Substitutions in a minibinder against a GXWXG domain-containing protein

The starting design was a 63-residue minibinder that laid two helices against its target, a GXWXG domain-containing protein from Botryosphaeriaceae. All structures and outcomes here came from computed predictions of the interface, not from measurements.

Target sequence: MNSNSPEKRVLQLIDADDEDNGADVRELRSLFDALAPIQPSELLGDWSGGDFHGYGEKATHPLHAMLETYRWAGMLVESFEDAKPVMTWTDEGMRVENEYWGRAVIRELKMRDVLSACCIFDRWPIFYHFRRVSDSTIMGMTEFKDDAMKQAGDYYFWIRK

Starting binder sequence: MTRKEKILQEFKEAFRELLNKAQAIRRMKNGDEDTEENREEHRKLAVKFVKAKAKETIAELKQ

Structure prediction before any mutation:
């Protein structure tokens, strides 16, 4: 049981970056579903990001290795029509757009009966769904249309200003 | 396309292939039922395949 607040529990999990303190996917889903929806305007800005790894071989997700390999550095939302959902770190320590993943738009989308902001990729059948954690932290869930990706289960991440 | 961009593109292609492989193995073993237990088994197998490939990819990027 966490501190009686899904927001506080998510923040705790963001800070607990090791295998002994990670969350399983069932807890992450429960937390995400309990958080408040956000408006598209709340996504405007320059966000760092990460995920909820650290539970070793247990409830980790194969996309963690993709984030690590691509060196995901968050996302940049300049407007509802121009979002960069995959920023990456260069070897020189700079954040740049990853052109393979391309751009995206921001819309509202109803998912699991909740209407919230959604980032819809231009080139790939990928959606980011969002919930509010605090004024500066948002929890995300990556949805893929690909069947094998869906069968691996939900993938959760966070972004922060 | 730069060398590093090509290596990363190949990892992305391998990533999908490895997830499909894990799904096929899990389906042959347990059938098509969509349960959390089957999702977890697929996820665990996919993680093993992808971690191995990611290690190879990261090493190649550093060469």
């Amino acid at each position: 049981m966490n501190s009686n607040s899904p927001e506080k529990r998510v923040l705790q999990l963001i800070d607990a970056d090791d295998e002994d303190n990670g969350a399983d996917v069932r807890e992450l889903r429960s937390l995400f579903d309990a958080l408040a929806p956000i408006q598209p305007s709340e996504l405007l800005g320059d966000w760092s990001g990460g995920d909820f790894h650290g539970y070793g071989e247990k409830a980790t997700h194969p996309l963690h290795a993709m984030l690590e390999t691509y060196r995901w550095a968050g996302m940049l939302v300049e407007s509802f029509e121009d979002a960069k959902p995959v920023m990456t770190w260069t070897d020189e320590g700079m954040r740049v757009e990853n052109e393979y993943w391309g751009r995206a738009v921001i819309r509202e989308l109803k998912m699991r009966d909740v209407l919230s902001a959604c980032c819809i990729f231009d080139r790939w059948p990928i959606f980011y769904h969002f919930r509010r954690v605090s004024d500066s932290t948002i929890m995300g869930m990556t949805e893929f249309k690909d069947d094998a990706m869906k069968q691996a289960g939900d993938y959760y991440f966070w972004i922060r200003k | 396309m730069t060398r590093k961009e090509k290596i990363l593109q190949e990892f992305k292609e391998a990533f999908r292939e490895l997830l499909n492989k894990a799904q096929a193995i899990r389906r042959m073993k347990n059938g098509d039922e969509d349960t959390e237990e089957n999702r977890e088994e697929h996820r665990k197998l996919a993680v093993k395949f992808v971690k191995a490939k990611a290690k190879e990819t990261i090493a190649e990027l550093k060469q």

On the binder's first helix, L8, F11, F15 and L19 covered a largely nonpolar target surface that included P62, M66, Y70 and M149. At either end, binder K4 and R27 formed salt bridges with target D91 and D147, respectively. The second helix ran past target A152, H61 and P62 to T69.

The first mutant, R43->K on the second helix, was predicted to bind far more weakly than the start. The arginine had rested against target V25, T60 and H61 and hydrogen-bonded to the backbone of A152, whereas the mutant could not be placed reliably. Lysine keeps the charge, so arginine's reach and flat, hydrogen-bonding tip probably mattered.

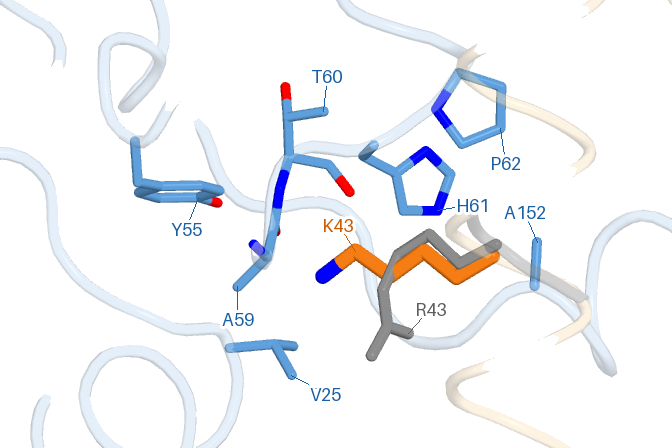
R43->K laid onto the starting pose, with the old side chain gray, the new one orange, and target residues including V25, T60, H61 and A152 blue. These views use one predicted model apiece and draw its polar contacts as dashes; the text goes by what most predictions agree on, which may be fewer bonds.

Together, L19->F and Q23->N were predicted to be very harmful. On the first helix, L19 had touched target P62 and M149, while Q23 had hydrogen-bonded to target D147 beside A148 and Q151. No dependable complex emerged. A ring may have crowded the first site, or the shorter amide may have fallen short at the second.

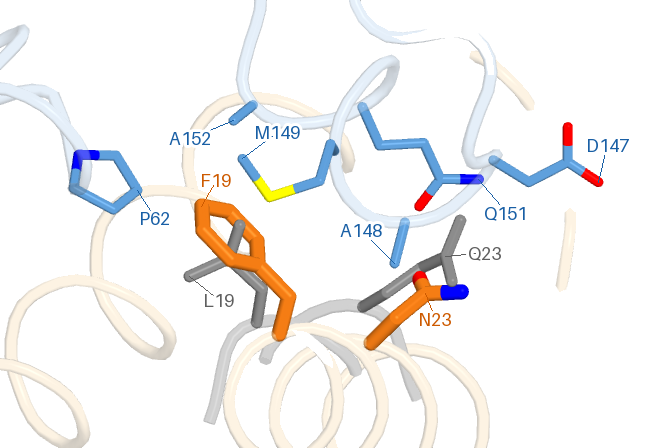
L19->F and Q23->N with target P62, D147, A148, M149 and Q151.

Pairing D34->E with R39->F was predicted to weaken binding greatly. D34, in the binder's loop, had only grazed target Q151, and R39 on the second helix had hydrogen-bonded to the backbone of target K150. A phenylalanine side chain cannot make that bond, but the mutant's placement was uncertain and either substitution could have been responsible.

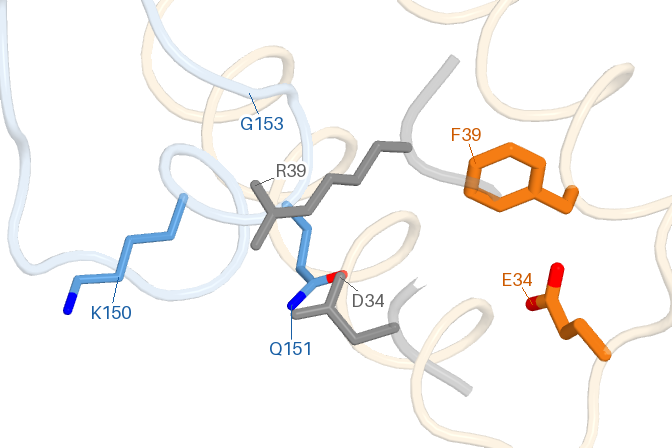
D34->E and R39->F overlaid on the starting pose near target K150, Q151 and G153.

D34->T alone was also predicted to be very harmful, and it left the binding orientation unresolved. The aspartate's faint contact with target Q151 did not explain so large an effect. It may have helped shape the loop between the binder's helices.

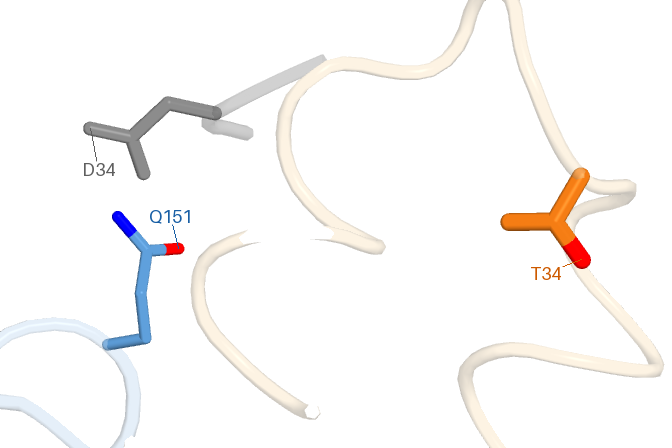
D34->T beside target Q151, laid onto the starting pose.

The mutant carrying E5->R and E37->Y was predicted to bind much more weakly. E5 on the first helix had no lasting target contact, and E37 on the second only brushed target R26. Those contacts did not account for the lack of a reliable complex, although the shift toward positive charge might have contributed.

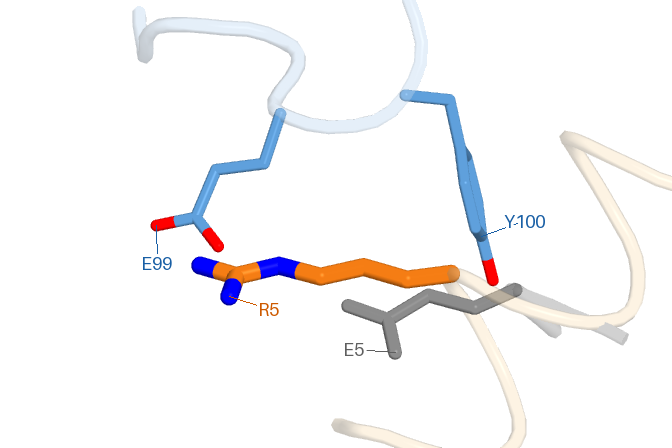
E5->R superimposed on the starting pose near target E99 and Y100.

F11->Y was predicted to weaken binding sharply. The phenylalanine had lain against target M66, T69 and Y70, but with tyrosine the binder found no convincing position. The only addition was a hydroxyl, which suggested that this patch accommodated a polar group poorly.

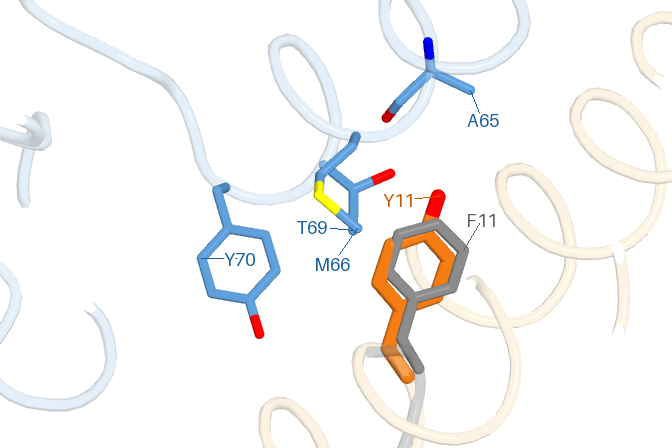
F11->Y on the starting pose, with target A65, M66, T69 and Y70.

The combination of Q23->R and R39->E was predicted to be strongly harmful. It replaced the binder's hydrogen-bond partners for target D147 and the K150 backbone, and no new contacts could be trusted. Glutamate cannot donate a bond as arginine does, though its effect could not be separated from that of the longer, charged residue at position 23.

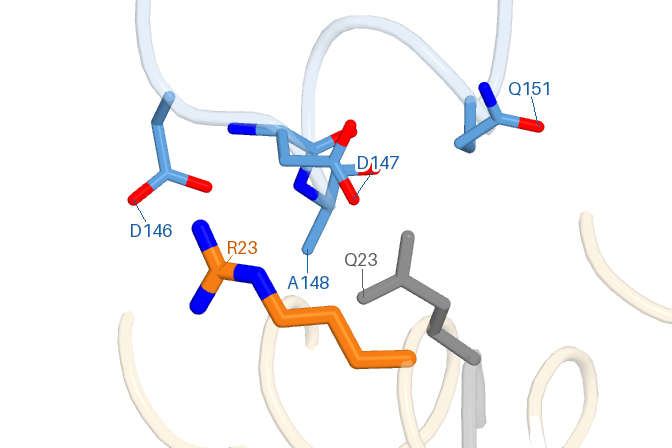
Q23->R laid onto the starting pose beside target D146, D147, A148 and Q151.

With K4->R, the binder was predicted to bind more weakly. The lysine, near the beginning of the first helix, had formed a salt bridge with target D91. Arginine could in principle do the same, but its arrangement was too uncertain to show why keeping the charge was insufficient.

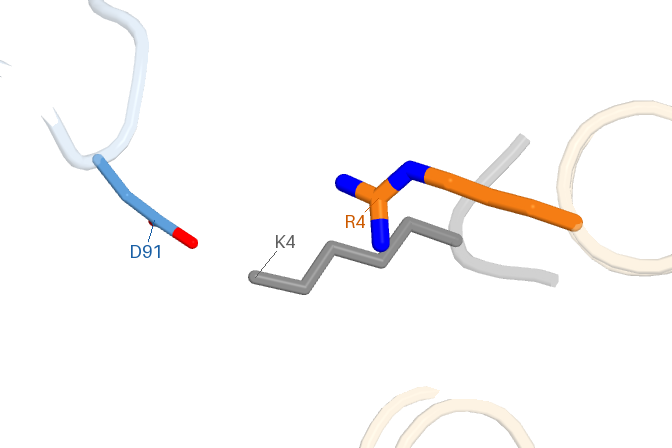
K4->R with target D91.

F15->W with A54->I was predicted to weaken binding by a wide margin. F15 had nestled among target P62, L63, M66 and M149, while A54 on the second helix had just reached target A65 and T69. Both substitutions added bulk, so crowding at either site could explain why the mutant had no well-defined fit.

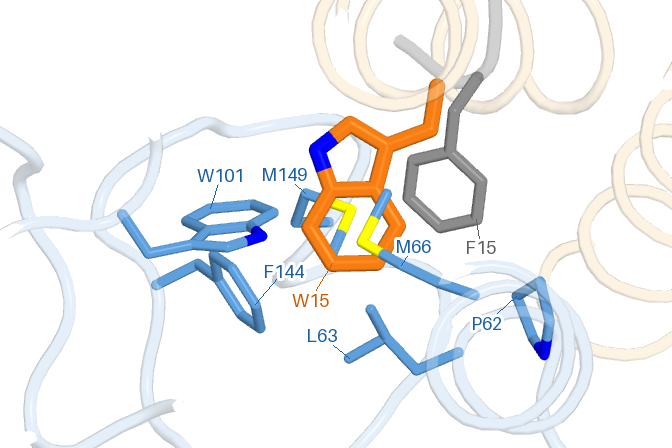
F15->W overlaid on the starting pose among target P62, L63, M66 and M149.

A mutant combining F11->L and V47->Y was predicted to bind far more weakly, with no trustworthy placement. Leucine offered less surface than the ring that had met target M66, T69 and Y70. On the second helix, tyrosine needed more room than the valine that had met target H61 and P62. Either mismatch may have been enough.

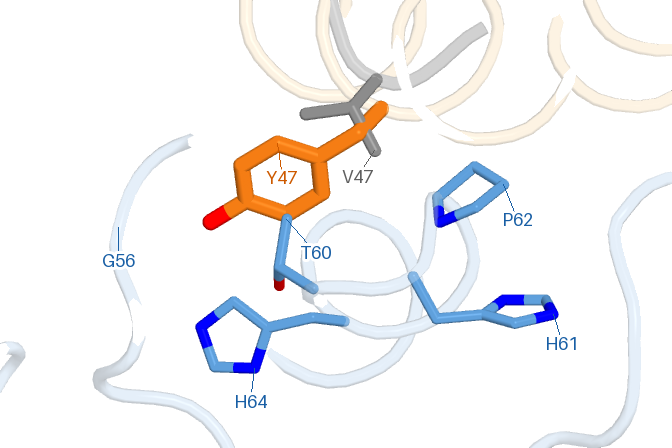
V47->Y on the starting pose near target T60, H61, P62 and H64.

On its own, E5->L was predicted to be very harmful. The complex became uncertain even though the glutamate had no persistent target partner, so contacts gave no explanation. Both mutants at this position removed an acid, hinting at a role for the binder's surface charge or helix stability.

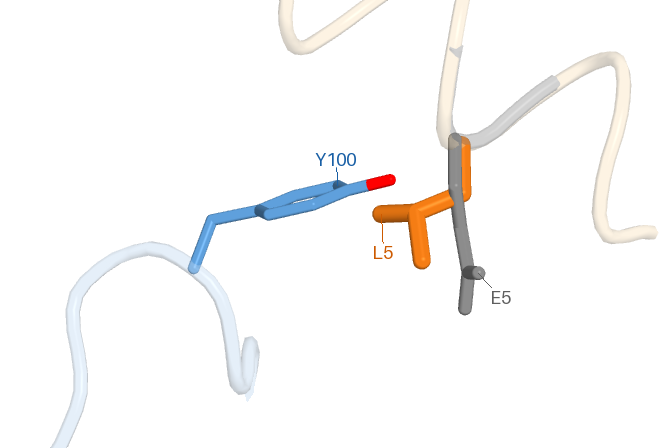
E5->L superimposed on the starting pose near target Y100.

F11->E and A54->S together were predicted to weaken binding severely. They put a charge where the ring had met target M66, T69 and Y70, and a hydroxyl near target A65 and T69. No reliable geometry resulted. A need for a nonpolar ring at binder position 11 would fit the tyrosine, leucine and glutamate results, although only tyrosine was tested alone.

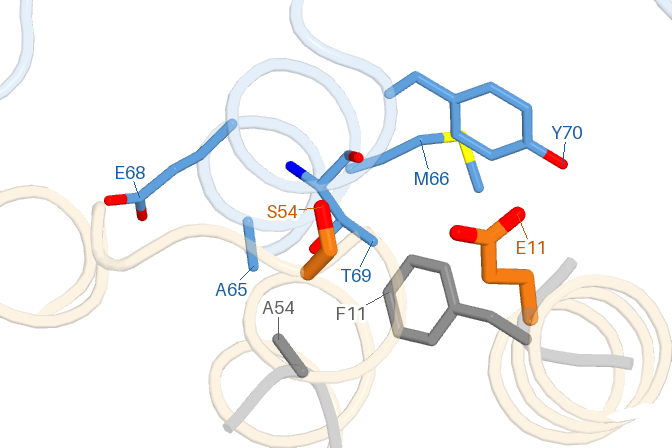
F11->E and A54->S laid onto the starting pose, with target A65, M66, E68, T69 and Y70.

The F15->H mutant was predicted to bind much more weakly, so the start remained the best design so far. Phenylalanine's contacts with target P62, L63, M66 and M149 gave way to an unresolved interface. Histidine is smaller and more polar, and probably made a poor partner for these hydrophobic side chains.

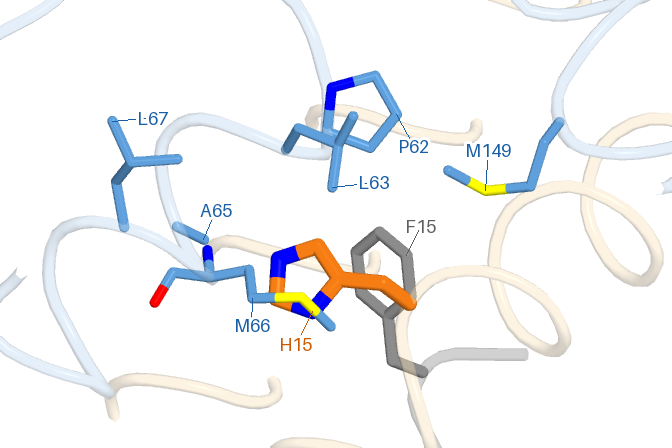
F15->H overlaid on the starting pose among target P62, L63, M66 and M149.

K12->F with T57->E was predicted to strengthen binding, and this mutant became the best design so far. On the first helix, K12 had leaned on target W101 and W124. Phenylalanine kept both and added target M66 and Y100, plausibly because an uncharged ring suited this aromatic cluster. On the second helix, E57 retained little of threonine's contact with target T69.

Elsewhere, binder H42 traded backbone hydrogen bonds with target Q151 and A152 for one with A148. Binder R43 and A54 gained packing against target A152 and A65, respectively, while binder F11 lost target Y70. This comparison alone could not assign the gain to either substitution.

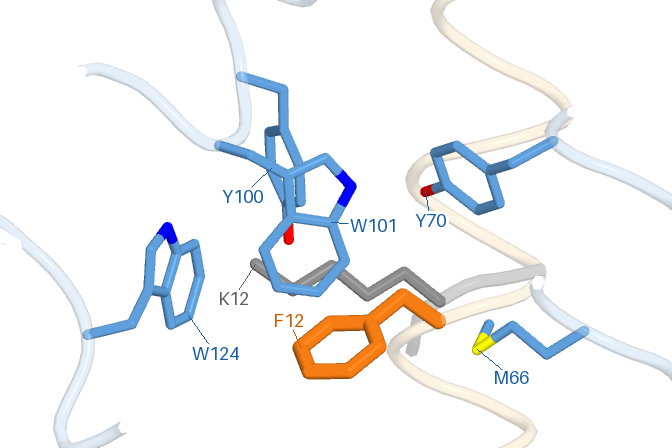
K12->F with target M66, Y70, Y100, W101 and W124.

Adding R16->M and Q23->L to that design was predicted to be very helpful, and both first-helix substitutions were carried forward. R16 had lacked a steady partner, whereas methionine lay against target D146 and M149. Leucine gave up glutamine's hydrogen bond to target D147 but packed along D147, A148 and Q151. Nonpolar coverage of this stretch apparently outweighed the lost bond, though neither substitution was tested separately.

Binder F11 also reached target A65, binder F12 reached target F144, and binder R43 hydrogen-bonded to the target A152 backbone. Binder R39 lost its bond to target K150, and binder A54 its packing against target A65.

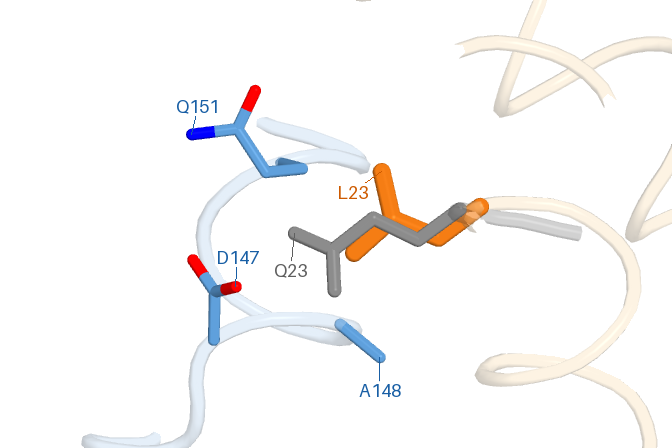
Q23->L with target D147, A148 and Q151.

E57->T, which restored the starting residue, was predicted to strengthen binding further and was kept. Glutamate had only skimmed target T69, while threonine settled against it, perhaps because a short, branched side chain fitted better there. This suggested that K12->F had supplied the gain in the earlier pair, although the background had since changed.

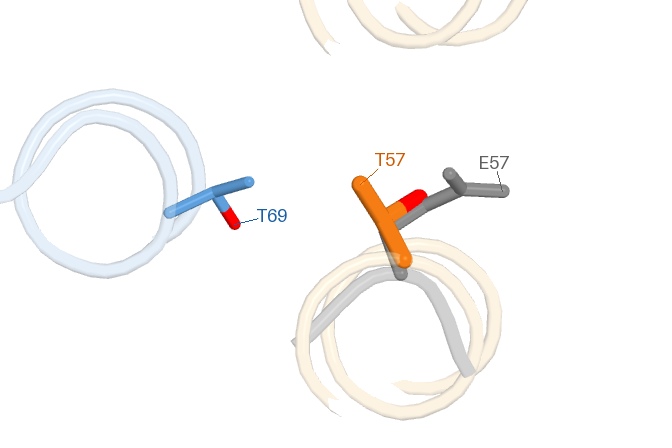
E57->T beside target T69.

The L19->Y mutant was predicted to bind more weakly than the best design so far, so leucine stayed. Tyrosine kept the contacts with target P62, A148 and M149, added A152, and hydrogen-bonded to the backbones of A148 and M149. However, binder F12 lost target W124 and F144, and binder M16 lost target D146. The larger ring may have displaced the first helix, gaining local contacts at the cost of packing farther along it.

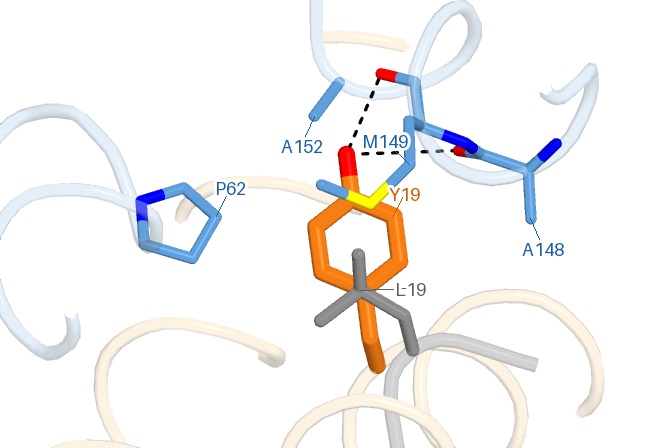
L19->Y with target P62, A148, M149 and A152.

R27->N was predicted to be harmful and was not kept. Arginine, near the end of the first helix, had formed a salt bridge with target D147, while the short, neutral asparagine held no lasting contact. Binder R26 and R39 gained hydrogen bonds to target Q151 and the K150 backbone, but binder F11, L23 and V50 lost their respective contacts with target A65, D147 and P62. The salt bridge probably helped keep the helices seated.

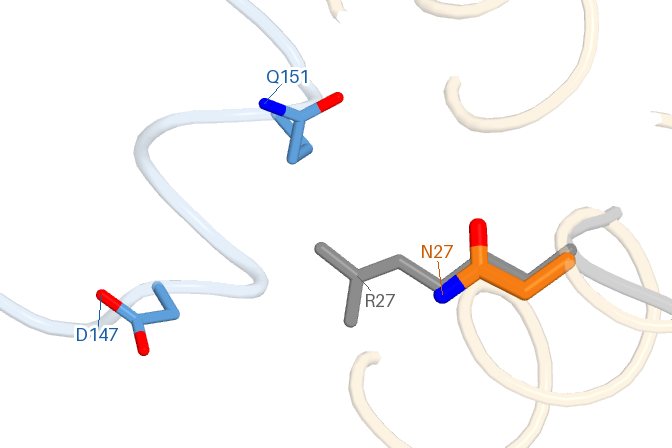
R27->N with target D147 and Q151.

The best design overall carried K12->F, R16->M and Q23->L, with threonine back at position 57. It was predicted to bind far more tightly than the start, and its interface was modelled with confidence.

Final binder sequence: MTRKEKILQEFFEAFMELLNKALAIRRMKNGDEDTEENREEHRKLAVKFVKAKAKETIAELKQ

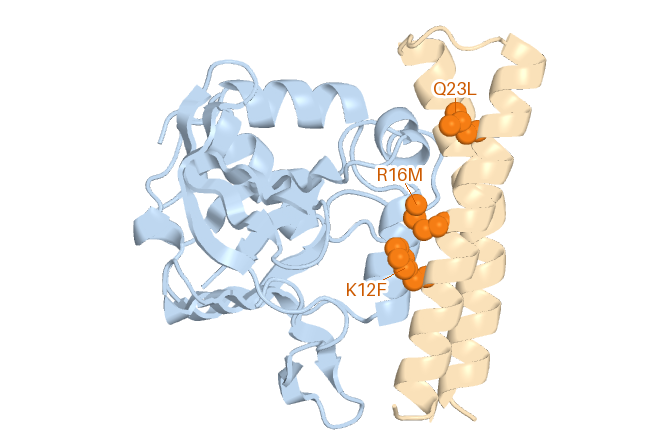
The whole final complex, with the target pale blue, the binder pale orange, and the side chains from K12->F, R16->M and Q23->L as orange spheres.

For this target, the predictions favored a continuous nonpolar face on the binder's first helix. Phenylalanines suited position 11 against target M66 and T69, position 12 against target Y100, W101, W124 and F144, and position 15 against target P62, L63, M66 and M149. Leucine suited position 19, and M16 and L23, as a pair, extended the face over target D146 to Q151.

Around that face, the predictions favored binder K4 and R27 opposite target D91 and D147, arginine at 43 reaching the target A152 backbone, and threonine at 57 against target T69. They disfavored polar groups at binder positions 11 and 15, a bulky ring at 19, and swapping lysine and arginine at 4 or 43. They also favored leaving binder E5 and D34 in place, despite how little either touched the target.